Student: The target is a C40 family peptidase from Paenibacillus larvae.

Target sequence: TSKDVTLSAKKSNKSAGKQHTEKPADKQVKPATSKDVTSTDKKSIVSKATRQIGVPYLWGGTSPNGFDCSGLVTYIFKQQGINLPRTSSGMYGVGTSVSNPEQGDLVFFADGGKVFHVGIYVGGNQFISATDDGVKIDSLGNRYWNKFYIGAKKVI

Starting minibinder: MIKREMRLKVKEKKGGKEKEILRIYLSEDEDNNLYFSLNGVKLQVTKEEFQKLMKIRKKISKKYNVEPPIQ

Backbone model:
């Protein structure tokens, strides 16, 4: 019946997919390079954040029952073993500034010098964040977000 | 010191000029005390009151078609 869905959505098979394709005996796995490991971590962060789309906004929230902006980020990155400061302002103080964000980088927004929002860059000039309308995708090119955008930080 | 803050400002045009008619701040300090501010008048509130005020703030944002700042 239909009970055996989705729980297998752990795409760890993806990184080992070549090895599980039952190809000829030369299925030797290349050692993961630092670039390959980093790319997998970035894709995992984006995938995990995407799964949270639709979760409602909750001040102080750090779980799928409800998130605030930095609570979503802490939740996702903790699953990757990365502990970030609890607030968006605190997060802005860590990591390395980047002018061209890549998937998994954090994007920050401020008003009057005060950081008030943080999201996770997912490519295509887009980011995922917990907003008043829940966790959703927004664009850095949107008039509102562009007005307040102050930069990006690489934290992985 | 304020650790986190959600701000809503509603502006109204009169005679081609914009004038701020409503300012709502909902904030948390470093000791996790919660506050509500309406047009400069600030009150400490309970967690339950804070959550209710967050809902009211959201309704006001939609009524005046104002994009809310998100913490």
């Amino acid at each position: 019946t239909s009970k055996d869905v989705t729980l297998s959505a752990k795409k760890s098979n993806k990184s080992a997919g070549k090895q599980h394709t039952e190809k000829p005996a030369d299925k030797q796995v290349k050692p993961a390079t630092s670039k390959d490991v980093t790319s997998t971590d970035k894709k995992s962060i984006v995938s995990k954040a995407t799964r949270q789309i639709g979760v409602p906004y909750l001040w102080g929230g750090t779980s799928p029952n409800g998130f605030d902006c930095s609570g979503l980020v802490t939740y996702i990155f903790k699953q990757q073993g990365i502990n970030l400061p609890r607030t968006s302002s605190g997060m802005y103080g860590v990591g390395t500034s980047v002018s061209n964000p890549e998937q998994g980088d954090l994007v920050f927004f401020a008003d009057g010098g005060k950081v008030f929002h943080v999201g996770i860059y997912v490519g295509g000039n887009q980011f995922i964040s917990a907003t008043d309308d829940g966790v959703k995708i927004d664009s850095l090119g949107n008039r509102y977000w562009n007005k307040f955008y102050i930069g990006a930080k690489k934290v992985i | 010191m304020i650790k986190r803050e959600m701000r809503l400002k509603v502006k109204e045009k009169k005679g081609g000029k914009e004038k701020e008619i409503l300012r709502i701040y909902l904030s948390e300090d470093e000791d996790n005390n919660l506050y509500f501010s309406l047009n400069g008048v600030k009150l400490q509130v309970t967690k339950e009151e804070f959550q209710k005020l967050m809902k009211i703030r959201k309704k006001i944002s939609k009524k005046y078609n104002v994009e809310p700042p998100i913490q």

All structures and binding changes here are computed, not measured, and reflect how a structure prediction model judges each variant's interface.

The first candidate is Gln71Leu, at the binder's C-terminus. What does the glutamine touch, and what happens?

Tutor: Gln71 rests against the target's Trp59 and forms backbone hydrogen bonds with its Cys69 and Phe116. The mutation is a predicted loss, and the binder can no longer be placed reliably. Leucine keeps the same backbone groups, so the site may prefer a polar side chain. The starting design remains the reference.

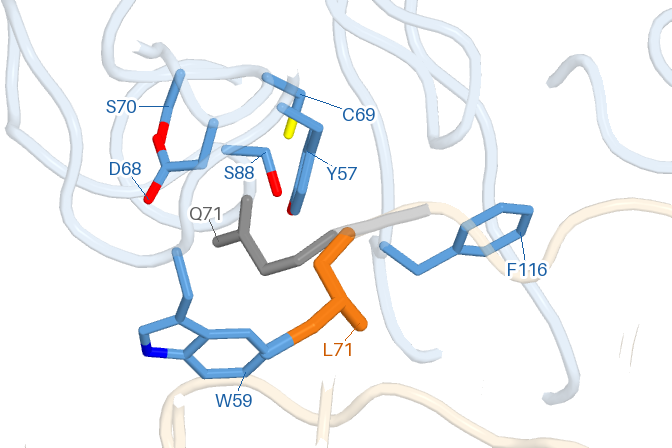
Gln71Leu near the target's Trp59, Cys69 and Phe116, with the old side chain gray, the new one orange and target residues blue. Throughout, dashed lines are the polar contacts of just the one model drawn; only those that persist from model to model count as bonds in the text.

Student: What about Arg4Gln/Pro68Glu?

Tutor: Arg4, on the binder's first strand, forms a salt bridge with target Asp68 and touches Trp59 and Thr87. Pro68, in the binder's tail, hydrogen-bonds through its backbone to target Tyr144. The pair is predicted to be very harmful, leaving no dependable binding mode. A positive charge and a rigid proline disappear together, and either could matter.

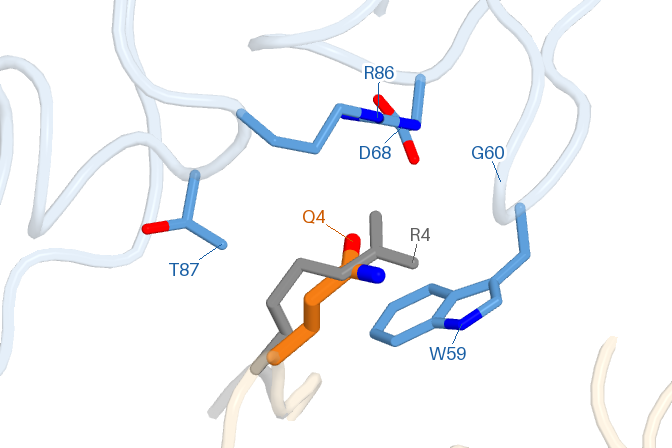
Arg4Gln laid onto the reference pose, near target Trp59, Asp68 and Arg86.

Student: And Arg4Lys/Lys9Ser?

Tutor: Besides those contacts, Arg4 lies close to the target's Arg86, a like charge. Lys9, on the same strand, has no lasting target contact. This is a predicted gain and becomes the reference. The binder shifts, and its Ile70 leaves target Thr131. Lys4 keeps Asp68 and Trp59, adds a hydrogen bond to target Tyr57 and no longer crowds Arg86. Less repulsion may explain the gain, though Ser9, which makes no contact, could contribute indirectly.

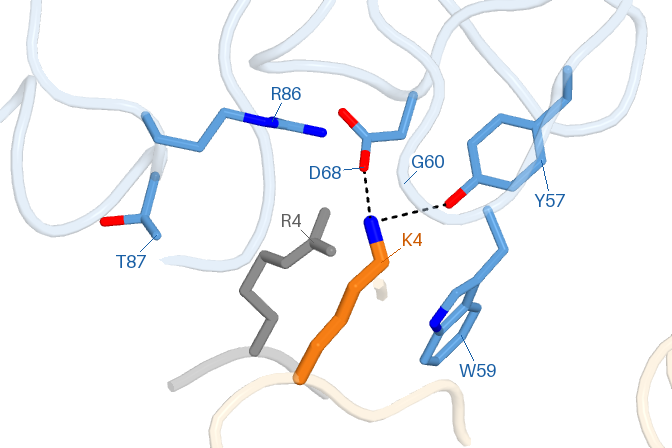
Arg4Lys with target Tyr57, Trp59, Asp68 and Arg86.

Student: How does Ile70Glu fare?

Tutor: In the new reference, this tail residue sits against the target's Asp111 and Phe116. Glutamate brings a large predicted loss and an uncertain placement. It probably suits neither neighbor, offering less nonpolar surface to the ring and a like charge to the aspartate.

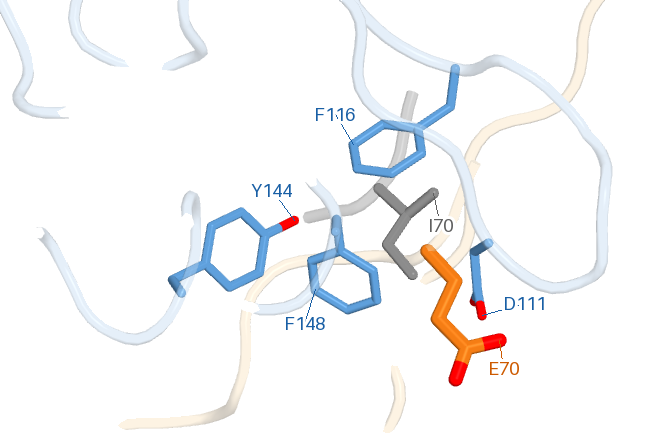
Ile70Glu laid onto the reference pose, near target Asp111 and Phe116.

Student: Next is Lys4Ser/Pro68Ser.

Tutor: Lys4 engages target Tyr57, Trp59 and Asp68, while Pro68 touches and hydrogen-bonds to target Tyr144. The serines are predicted to impair binding severely, and no clear pose emerges. Serine cannot replace the salt bridge and may loosen the tail, but the two effects cannot be separated.

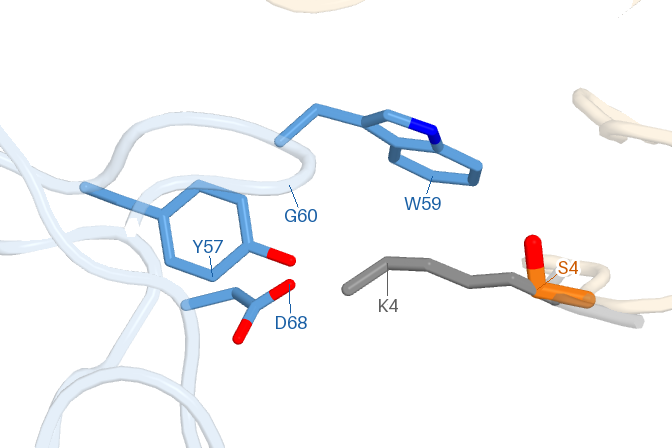
Lys4Ser laid onto the reference pose, near target Tyr57, Trp59 and Asp68.

Student: What does Glu5Gln do?

Tutor: Glu5, on the first strand, only grazes target Trp59. The predicted loss is large, with the binder's position left in doubt. So faint a contact does not explain it. Since glutamine is similar in size, the negative charge may be what counts.

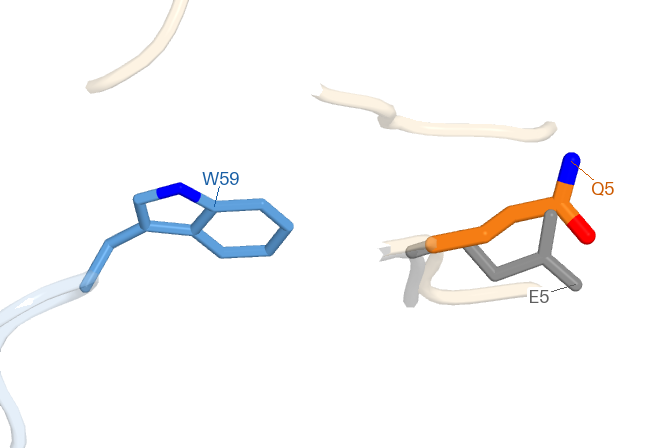
Glu5Gln laid onto the reference pose, near target Trp59.

Student: And Ser27Ala?

Tutor: Ser27, on the second strand, is also at the fringe of target Trp59. Alanine is predicted to be helpful and joins the reference. Its contact is just as faint, so the interface offers no clear reason, though dropping the hydroxyl might suit the local fold.

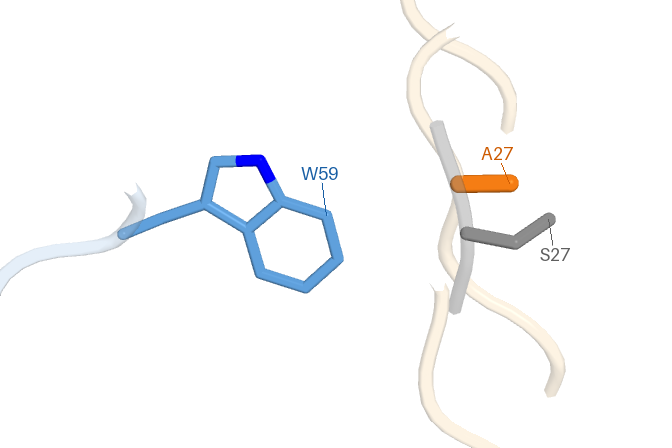
Ser27Ala beside target Trp59.

Student: What happens with Lys4Arg/Met54Phe?

Tutor: Lys4 now touches target Trp59 and pairs with Asp68. Met54, on the binder's helix, lies against target Tyr57 and Trp59. The combination is a predicted loss, so the reference stands. The pose moves, Phe54 touches the same two rings, and binder Gln51 gains a hydrogen bond to the Trp59 backbone. Arg4 keeps the salt bridge and reaches Thr87, but again approaches target Arg86. That repulsion, the stiffer phenylalanine or both could be responsible.

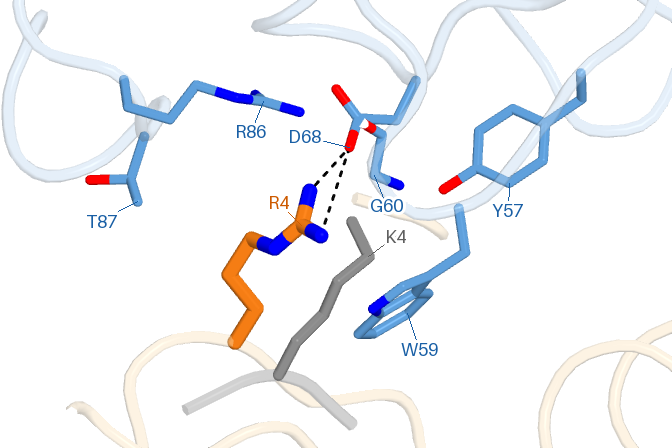
Lys4Arg with target Trp59, Asp68, Arg86 and Thr87.

Student: What about Pro69Phe, in the tail?

Tutor: Pro69 nestles against target Phe116. Replacing it is predicted to be very harmful. Phe69 meets target Phe148 instead, the binder shifts, and three of its backbone hydrogen bonds vanish: Pro68 to target Tyr144, Ile70 to His117, and Gln71 to Tyr57. The larger ring seems to pull the tail out of alignment.

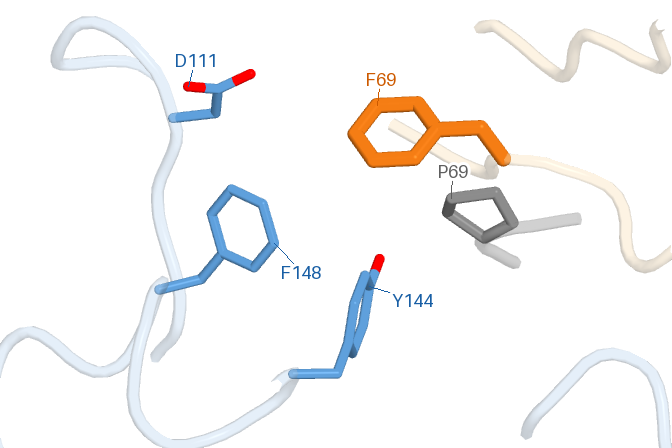
Pro69Phe with the old binder laid onto the new pose, near target Asp111, Tyr144 and Phe148.

Student: And Ser61Arg?

Tutor: Ser61 is on the helix and makes no regular contact with the target. The result is a large predicted loss, although Arg61 forms salt bridges with target Asp132 and Asp133 and touches the target's Leu7. The pose changes, bringing binder Met6 to target Tyr57 and binder Ile70 to target Tyr144. Meanwhile the tail's Pro68 loses its hydrogen bond to Tyr144, Pro69 leaves Phe116, and Ile70 leaves Tyr57. The new charge pairs apparently do not repay that disruption.

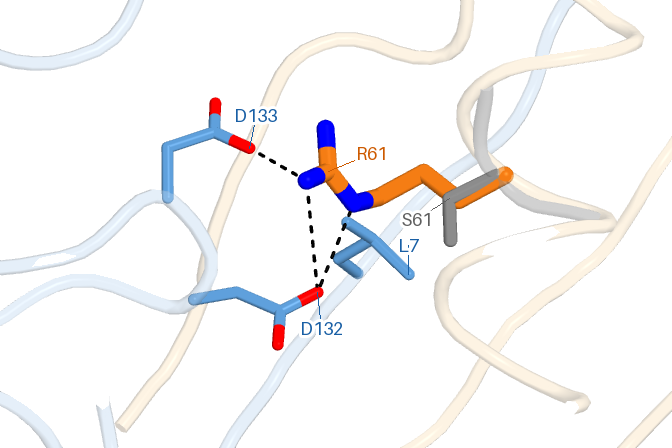
Ser61Arg with the old binder laid onto the new pose, near target Leu7, Asp132 and Asp133.

Student: How about Lys4Gln/Gln71Arg?

Tutor: Lys4 holds target Asp68 and Trp59. Gln71 now touches target Phe116 and hydrogen-bonds through its backbone to Tyr57. Together the mutations are predicted to impair binding greatly, and the complex is poorly defined. Losing the salt bridge could suffice, but arginine may also fit badly at the terminus.

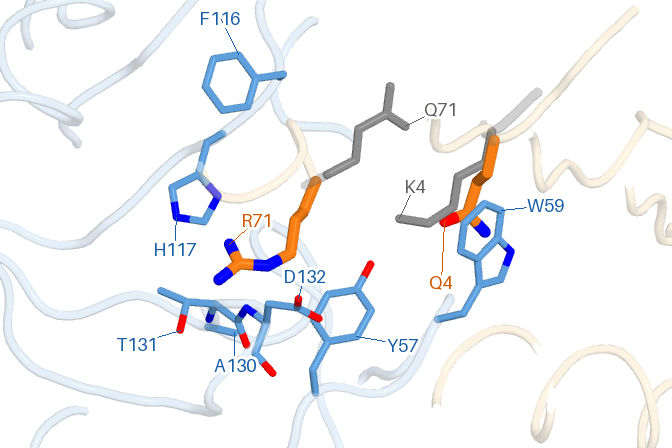
Lys4Gln/Gln71Arg laid onto the reference pose, with target residues including Tyr57, Trp59 and Phe116.

Student: What does Met6Ala do?

Tutor: Met6 extends from the first strand onto target Trp59. Shortening it gives a large predicted loss. Ala6 still reaches the ring, but the binder sits differently. A methyl group probably covers too little of the tryptophan to replace methionine.

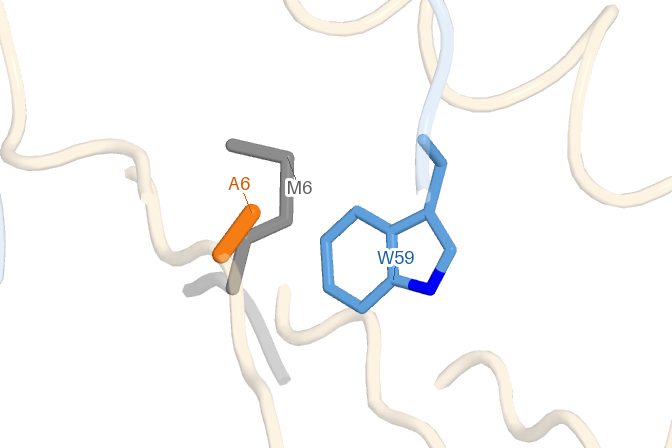
Met6Ala beside target Trp59.

Student: And Glu5Gly?

Tutor: In this reference, Glu5 brushes target Trp59 and Lys114. Glycine is predicted to be very harmful, with no trustworthy placement. Like glutamine, it removes a negative charge that might attract Lys114, and it may also weaken the strand.

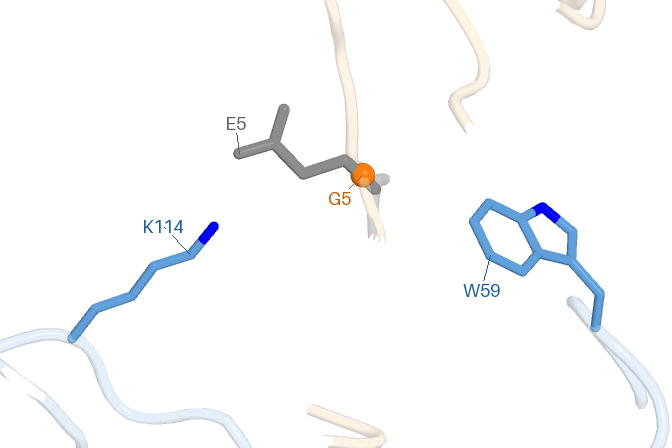
Glu5Gly laid onto the reference pose, near target Trp59 and Lys114.

Student: Next is Phe50Leu/Lys62Asp, both on the helix.

Tutor: Phe50 presses against target Trp59, and Lys62 forms a salt bridge with target Asp133. The pair causes a large predicted loss, and the binding mode becomes unclear. Leucine gives up an aromatic contact, while aspartate would turn attraction into repulsion. Neither can be blamed alone.

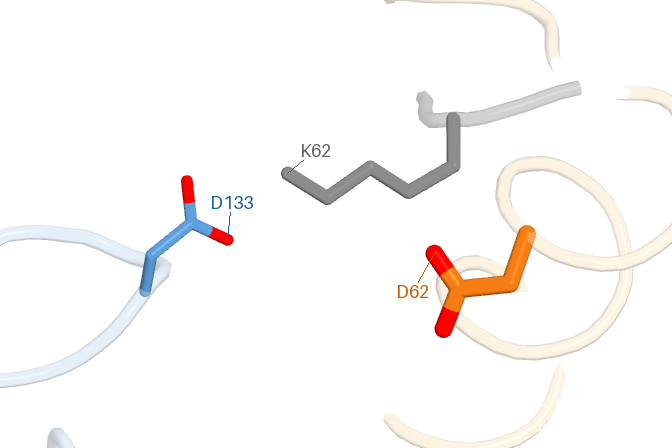
Lys62Asp laid onto the reference pose, near target Asp133.

Student: What about Arg23Ser?

Tutor: Arg23, on the second strand, has no consistent target contact. Serine is predicted to improve binding, and this candidate becomes the reference. Ser23 makes no steady contact either, so the contacts leave the gain unexplained. An effect on the binder's fold or overall charge is possible.

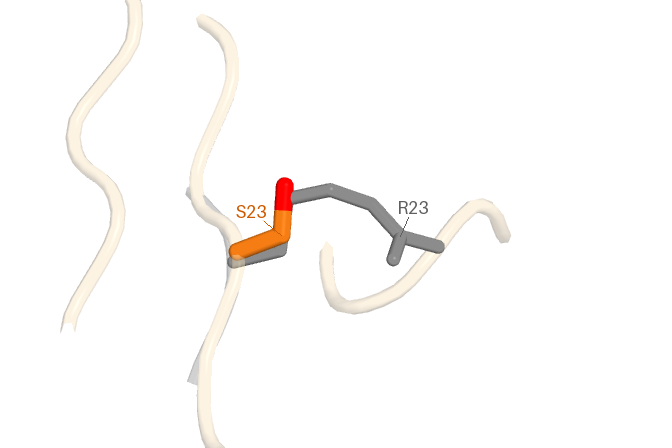
Arg23Ser, with no target residue close enough to be drawn.

Student: And Leu34Phe?

Tutor: Leu34, on the third strand, makes only a glancing contact with target Trp59. The predicted loss is large, and the binder finds no well-supported position. The bulkier ring may crowd the binder residues around that tryptophan, though the contacts do not show this.

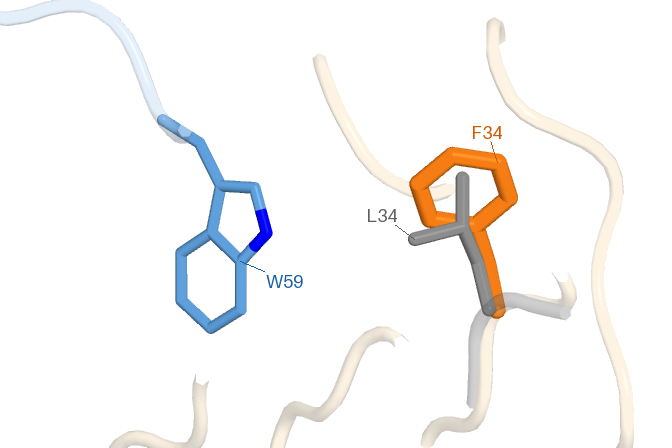
Leu34Phe laid onto the reference pose, near target Trp59.

Student: How does Phe50Arg fare?

Tutor: Phe50 still lies against target Trp59. Arginine is predicted to be highly harmful, leaving the pose unresolved. Although arginine can stack on tryptophan, this spot probably needs an uncharged ring, which would also fit the earlier candidate containing Leu50.

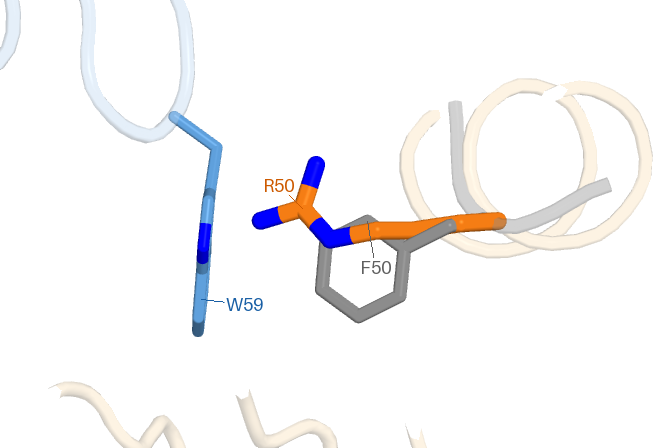
Phe50Arg laid onto the reference pose, near target Trp59.

Student: What happens with Lys4Val?

Tutor: Lys4 touches target Trp59 and Asp68, forming a salt bridge with the latter. Valine is predicted to impair binding sharply, and no credible pose remains. It suits a strand but lacks both reach and charge. This single mutation supports the idea that losing Lys4 contributed to the losses with Ser4 and Gln4.

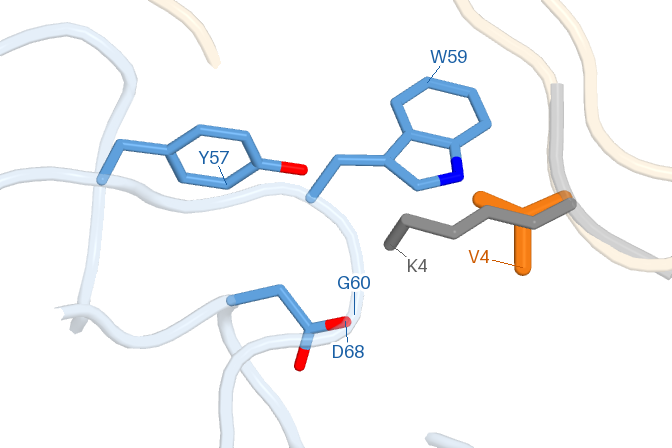
Lys4Val laid onto the reference pose, near target Tyr57, Trp59 and Asp68.

Student: Which design is best overall?

Tutor: It is the one carrying Arg4Lys/Lys9Ser/Arg23Ser/Ser27Ala, a large predicted gain over the start, with a confidently modelled interface.

Final sequence: MIKKEMRLSVKEKKGGKEKEILSIYLAEDEDNNLYFSLNGVKLQVTKEEFQKLMKIRKKISKKYNVEPPIQ

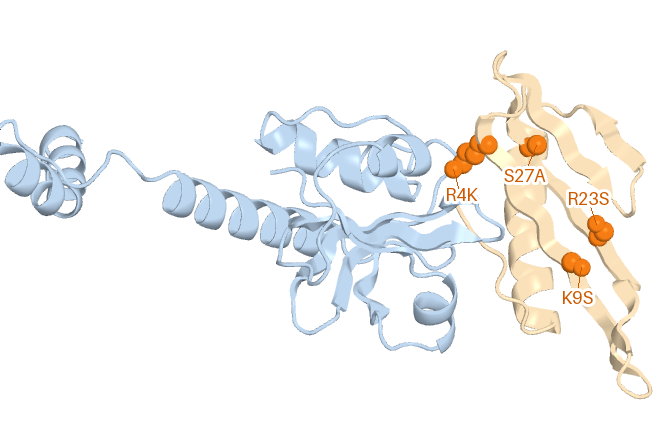
The final complex, with the target pale blue, the binder pale orange and the side chains that differ from the start as orange spheres.

Student: So what does this target want from a binder?

Tutor: The predictions favor a nonpolar cradle for the target's Trp59, built from binder Met6, Phe50 and Met54, with Met54 also touching Tyr57 and binder Glu28 adding a hydrogen bond to Trp59. Shrinking Met6, charging Phe50 and enlarging nearby Leu34 are all disfavored.

Around that, they favor matched charges. Binder position 4 wants a long, positive side chain for target Asp68, probably lysine rather than arginine because target Arg86 is near. Binder Glu5 forms a salt bridge with target Lys114 in the final model, which may explain its sensitivity. On the helix, Arg57 and Lys58 engage target Asp132, and Lys62 pairs with Asp133, though none is changed alone.

They also favor keeping the tail from Glu67 to Gln71. Its backbone hydrogen-bonds to target Tyr144, His117 and Tyr57, with compact Pro69 against Phe116, a nonpolar Ile70 and a polar Gln71. Small residues are favored at binder positions 23 and 27, for unclear reasons. Avoid buying new contacts at the tail's expense, as Phe69 and Arg61 do in the predictions.